Fitting a minibinder to a YwqK family antitoxin

How does a small protein hold a surface where acids, bases and aromatic rings lie side by side? A charge that suits one neighbour may repel the next, and a buried polar group needs a partner to replace water. The strands and loops of this site, on a YwqK family antitoxin from an Ignavibacteria bacterium, pose that problem to a 69-residue minibinder. All structures and binding outcomes here are predicted, not measured.

Target sequence: MNDQLHRENGPAVELTDGHKKWYLNGKLHRGDGPAVEYVNGSKHWYLNGIRHREDGPAIEYGNGDRLWYLNGELHREDGPAKERANGNKYWYLNGNEIEYDPATWDHRVQESHVENIMND

Starting binder: MSEFEKRLAEALEYLIKNGELTPNGRSIAKEIIRYIKGESEDNPPYEEDVDEFLDEQGPLVARAIAALQ

Structure prediction before any mutation:
Amino acid sequence: MNDQLHRENGPAVELTDGHKKWYLNGKLHRGDGPAVEYVNGSKHWYLNGIRHREDGPAIEYGNGDRLWYLNGELHREDGPAKERANGNKYWYLNGNEIEYDPATWDHRVQESHVENIMND
Amino acid sequence: MSEFEKRLAEALEYLIKNGELTPNGRSIAKEIIRYIKGESEDNPPYEEDVDEFLDEQGPLVARAIAALQ
């Protein structure tokens, strides 16, 4: 983990309209926090220009909504990929909303791994 | 839905099918399509997302809409 803090070797924050943005090689990027911090409190995580976060929501909206993304797609295997501040929850795998059923969820997750490989 | 919304949804579906959108753009376009089709009534696309998408790929979307005329 200590070497991954080293990966933020790009330039500092760009302040546009009060927003803070972190870049590496011309793409939004920050390994140890959100790569965009909006004035309204929204925070977006990016790696190499793509929405991505493995250890939490990649988007935290100023209104309290939270969205999980891997490689630019809504995706979360251990819970809902979209949690609204009002308590509503939505499950997604590889950008597709899935009806959650605790009895079959692990199977749906395994299917998404095979389907993802076979389709791309 | 309006005629413009129908054309927009068709253009976005075309771009997704043909792999012309970035990963972020593809995800945001899917949310726009679902909203246009009434499939996300309680979950509209976020303004920040739409702004980011149009800044990055707006000209491509405009060309796709025009091509469907």

Each candidate changes the baseline, the best binder so far. Changed residues are always the binder's, and their contact partners the target's.

Binder E31 forms a salt bridge with target K82, D42 hydrogen-bonds to Y90, and Y46 lies against Y61 and L67 while bonding to D65. Does E31I+D42E+Y46F bind more or less avidly?

Result: Less avidly, by prediction. I31 meets L74 and E42 pairs with K82, but F46 loses L67 and lacks the hydroxyl that bonded to D65, which may contribute.

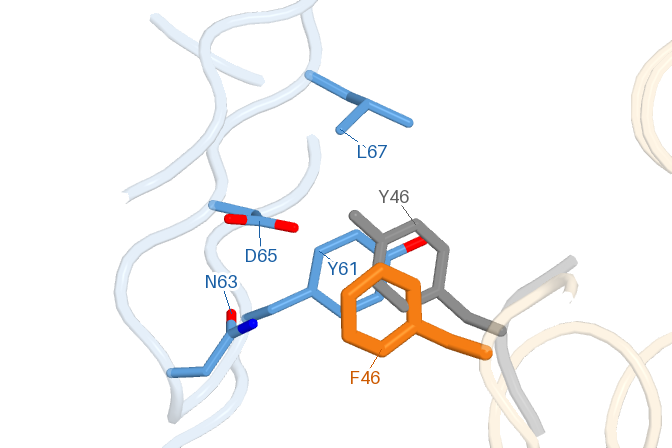
Y46F near target Y61, D65 and L67, with the old side chain gray, the new orange and target residues blue. Each close-up shows one of several predicted models, with close polar atoms joined by dashes; the text counts only contacts that most of the models share.

Loop residue P44 has no steady partner, and E48 in helix 3 rests on target Y61. Would P44S+E48Q lose grip?

Result: No, its predicted grip tightens, and it becomes the baseline. The S44 backbone bonds to R84, while Q48 only grazes Y38, H44 and Y61. Either change could be responsible.

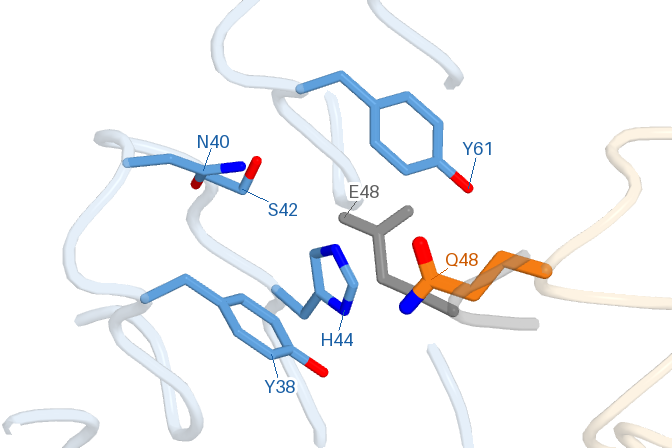
E48Q near target Y38, H44 and Y61.

P23 in helix 2 touches target I50. In helix 3, E52 pairs with R51 and E56 has no steady partner. Is P23S+E52I+E56D worth making for tighter binding?

Result: No, it is predicted to bind far worse. S23 bonds to E73, and I52 meets target V36, H44 and Y46. The binder shifts, separating its R26 from E73 and its E31 from Y92, losses that probably outweigh the new packing.

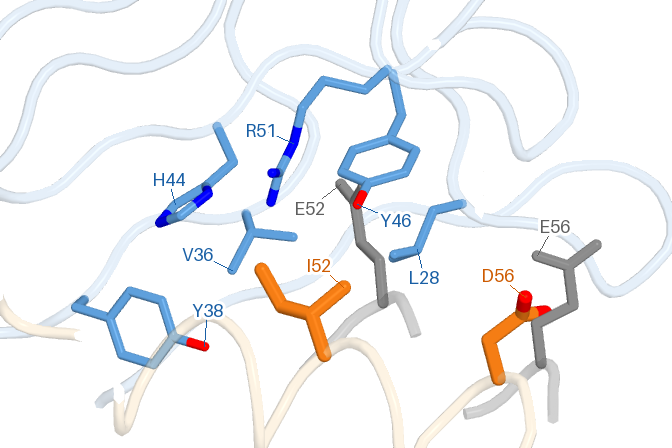
E52I+E56D near target V36, H44, Y46 and R51, with the old binder overlaid on the new pose.

S27 in helix 2 skims target E73 and its neighbours, loop residue N43 hydrogen-bonds to K82, R84, Y92 and E97, and D49 in helix 3 pairs with R51. Does S27E+N43D+D49Q hold the target more firmly?

Result: No, far less firmly in the model, with no reliable placement. New acids near target E73 and E97 may be repelled, and glutamine cannot keep the salt bridge.

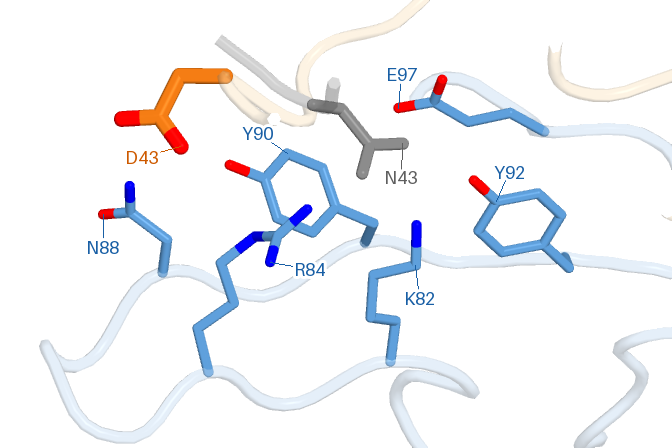
N43D overlaid on the earlier pose, near target K82, R84, Y92 and E97.

In helix 2, N24 bonds to the target backbone at G49 and R51, while E31 engages K82, L74 and Y92. N43 holds its polar network. Does N24D+E31D+N43W bind better or worse?

Result: Far worse, by prediction, and no bound arrangement is trustworthy. Plausibly, D24 lacks a needed hydrogen-bond donor, D31 falls short, or tryptophan crowds the network.

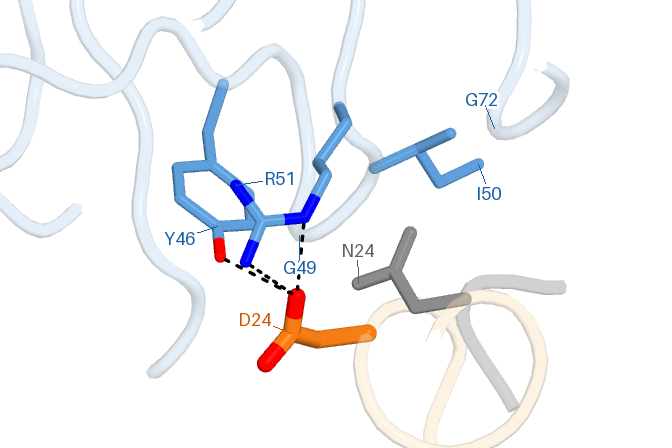
N24D near target G49, I50 and R51.

K30 bonds to the backbone of target N94, E31 pairs with K82, and binder Y46 nestles among Y61, L67 and K82, bonding to D65 and R84. Is K30R+E31P+Y46R more or less avid?

Result: Far less avid, as computed, with no dependable pose. Proline may disrupt helix 2, and R46 would bring positive charge beside target K82 and R84.

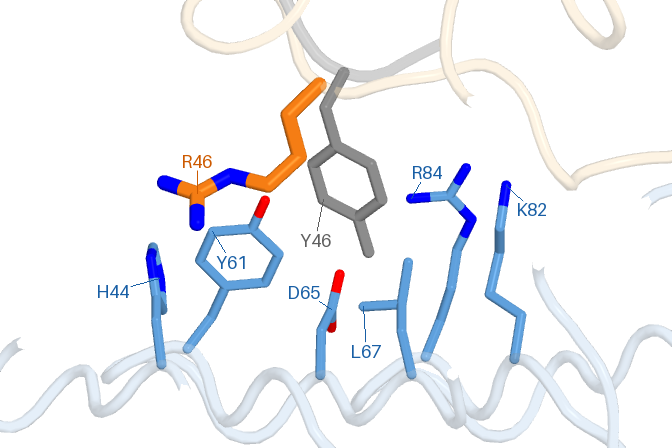
Y46R overlaid on the earlier pose, near target D65, K82 and R84.

N43 links the target's basic K82 and R84 with its acidic E97, and D49 pairs with R51. Would N43D+D49Q loosen the grip?

Result: Yes, the predicted grip loosens greatly, and placement is uncertain even without S27E. An amide both donates and accepts hydrogen bonds, whereas aspartate only accepts, though the lost charge at 49 could matter as much.

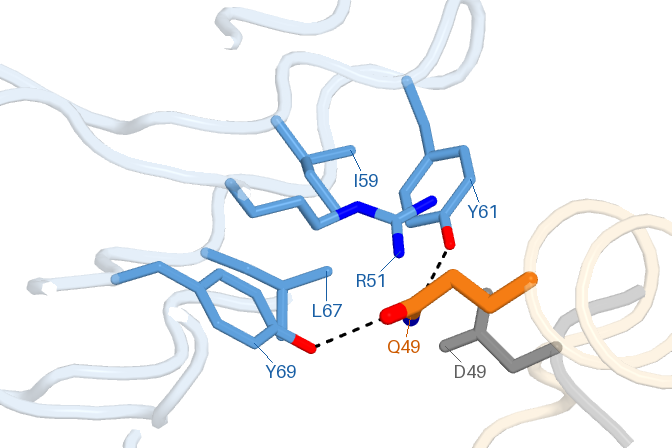
D49Q near target R51 and Y61.

P23 rests on target I50, K30 reaches the N94 backbone, and binder Y46 bridges D65 and R84. Is P23D+K30L+Y46H worth synthesizing?

Result: No, it is expected to bind worse. D23 only brushes I50, and L30 has no steady partner. H46 keeps Y61 and D65 but loses L67, K82 and R84, suggesting that the smaller ring underfills the site.

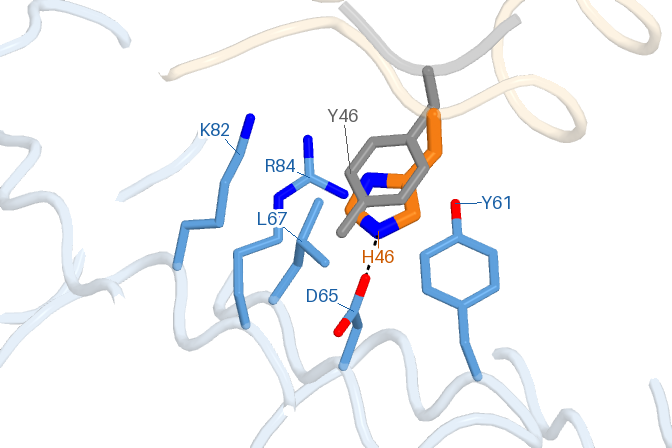
Y46H near target Y61, D65, L67 and R84.

P23 contacts target I50, while in the loop S40 bonds to E97 and the S44 backbone to R84. Does P23A+S40D+S44P leave the target more firmly bound?

Result: Yes, far more firmly by prediction, making this the baseline. A23 keeps I50, the restored P44 keeps the R84 bond, and binder K30 gains a salt bridge with E73. D40 lies against Y90 and E97, despite sharing the latter's charge. Proline may stiffen the loop, but no single change can be credited.

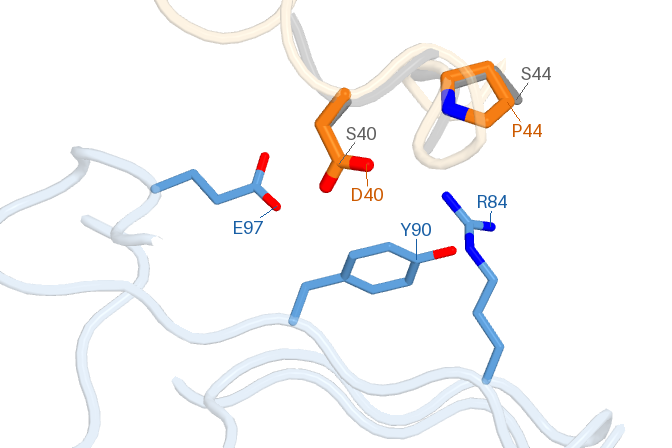
S40D+S44P near target R84, Y90 and E97.

Binder Y46 combines ring packing with bonds to target D65 and R84, and D49 pairs with R51. Is binding better or worse with Y46M+D49Y?

Result: Far worse in the model. M46 finds no steady partner, while Y49 meets Y61 and bonds to R84. The binder shifts and loses helix 2 contacts with I50, E73 and Y92, so a tyrosine at 49 apparently cannot replace the original pair.

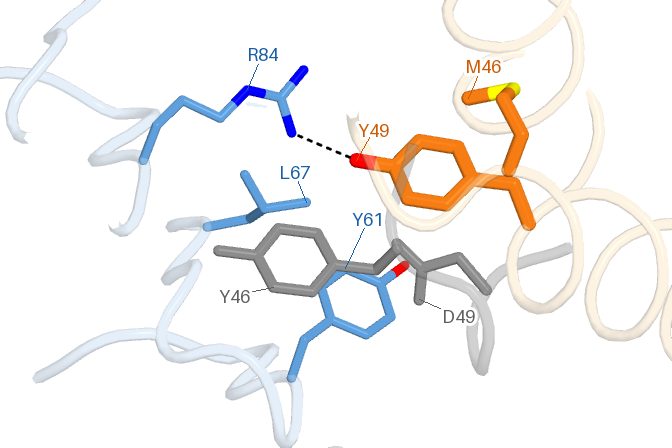
Y46M+D49Y near target Y61, L67 and R84, with the old binder overlaid on the new pose.

The D42 backbone bonds to target Y90, while binder N43 and Y46 both engage K82 and R84. Does D42M+N43V+Y46D bind more or less avidly?

Result: Far less avidly, by prediction, with no convincing placement. Losing both the amide and the ring probably strips the loop of its main attachments.

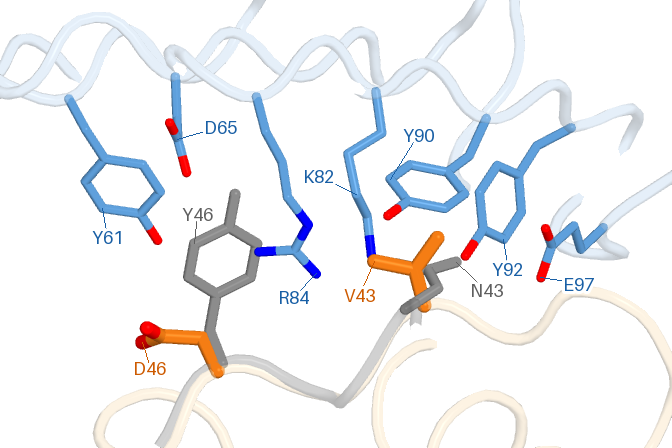
N43V+Y46D overlaid on the earlier pose, near target D65, K82, R84 and Y92.

Loop residue T22 and helical E56 lack steady partners, and D42 holds target Y90 through its backbone. Would T22S+D42T+E56D lose grip?

Result: No, the modelled grip tightens, and all three changes carry forward. T42 keeps the backbone bond and adds a side-chain bond to Y90. That hydroxyl is a plausible cause, although S22 and D56, still without steady partners, could act indirectly.

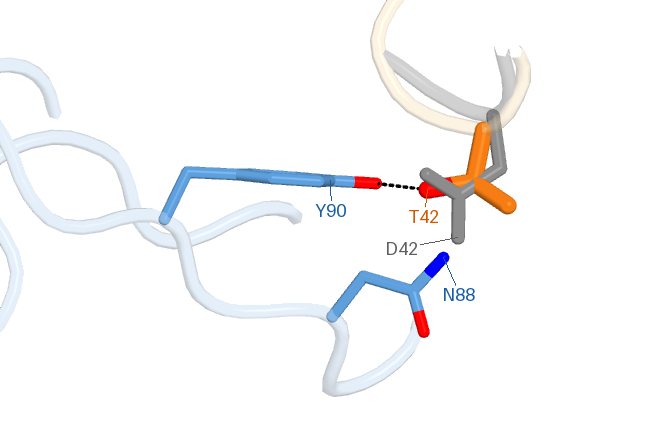
D42T near target N88 and Y90.

N43 bonds to target K82, R84, Y92 and E97, and binder Y46 to D65 and R84. Is N43D+Y46H worth making?

Result: No, predicted binding is far worse, and the pose is unresolved. Both changes may weaken the network around target R84.

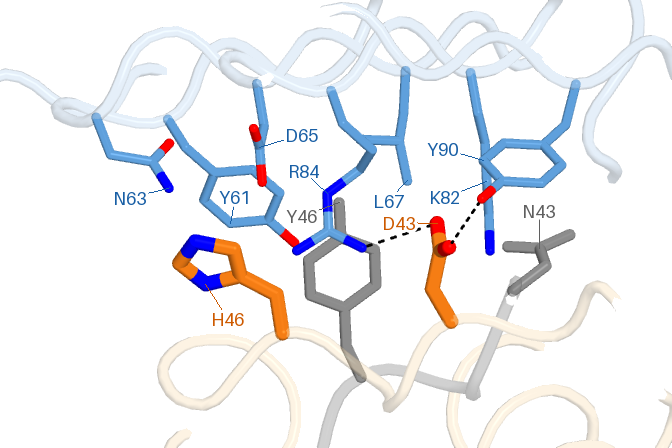
N43D+Y46H near target D65, K82, R84 and Y90.

A23 touches target I50, N24 bonds to the G49 and R51 backbone, and D49 pairs with R51. Does A23Q+N24E+D49A hold on more firmly?

Result: No, far less firmly as computed, with no reliable pose. Disturbing both the backbone and side-chain links to R51 may release this target loop.

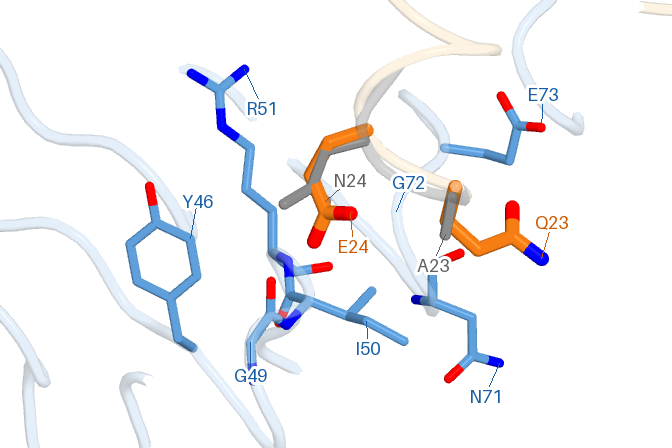
A23Q+N24E overlaid on the earlier pose, near target G49, I50 and R51.

E31 engages target K82 and Y92, and binder Y46 bonds to D65 and R84. Does E31T+Y46F bind better or worse?

Result: Far worse, by prediction, with placement left uncertain. Threonine lacks glutamate's reach and charge, and phenylalanine lacks the hydroxyl, so both sets of polar links probably suffer.

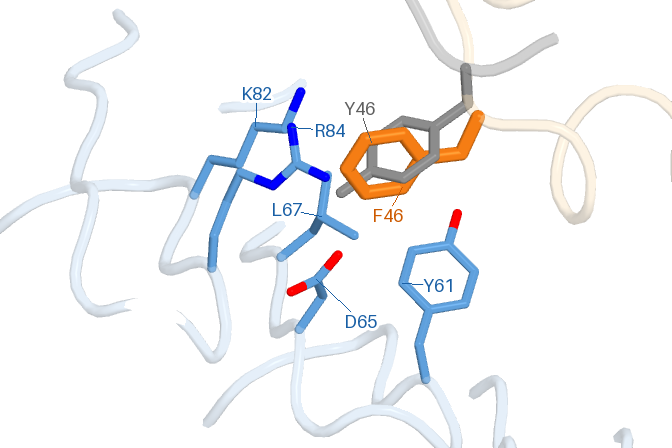
Y46F near target Y61, D65 and R84.

E31 pairs with target K82, D40 lies against Y90 and E97, and D49 pairs with R51. Is E31D+D40Q+D49K more or less avid?

Result: Far less avid in the model. The binder adopts a different pose in which none of the new residues makes steady contact. Repulsion between K49 and target R51 may contribute.

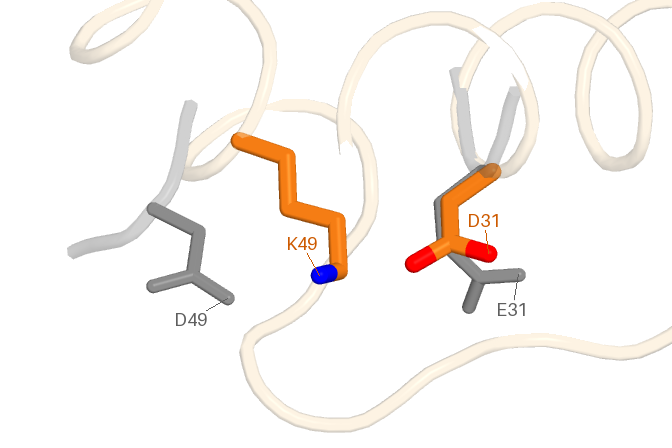
E31D+D49K, with the old binder overlaid on the new pose and no target residue close enough to draw.

The best design overall carries T22S+P23A+S40D+D42T+E48Q+E56D, with proline back at 44. It is predicted to bind far better than the start, through a confidently modelled interface.

Final binder: MSEFEKRLAEALEYLIKNGELSANGRSIAKEIIRYIKGEDETNPPYEQDVDEFLDDQGPLVARAIAALQ

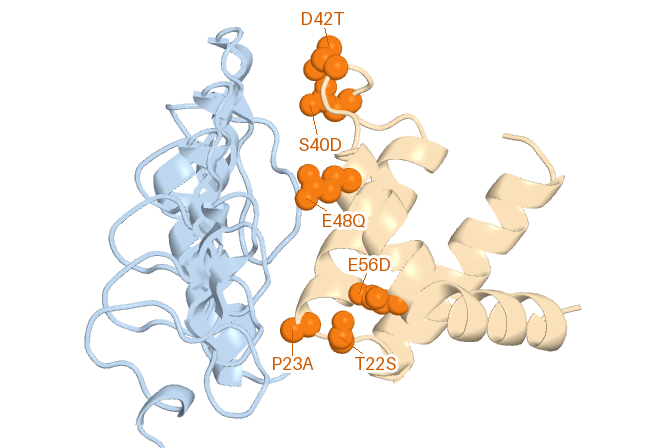
The final complex, with the target pale blue, the binder pale orange and side chains that differ from the start as orange spheres.

What does this target want? The predictions favor a binder loop with an amide at 43, bonding to acidic and basic partners alike, and tyrosine at 46, whose ring packs while its hydroxyl bonds. They favor asparagine at 24 for the target backbone, glutamate at 31 for target K82 and Y92, and aspartate at 49 for target R51. Every candidate altering one of these five fares worse, though always with other changes present.

Around that core, the favored binder sets basic R26 and K30 against target E73, and R34 against target E97. It has a small alanine at 23, a hydroxyl at 42 and proline at 44. The predictions argue against trading polar links for hydrophobic bulk, turning the key amides into acids, shortening residue 31, replacing the tyrosine at 46, or removing the negative charge at 49.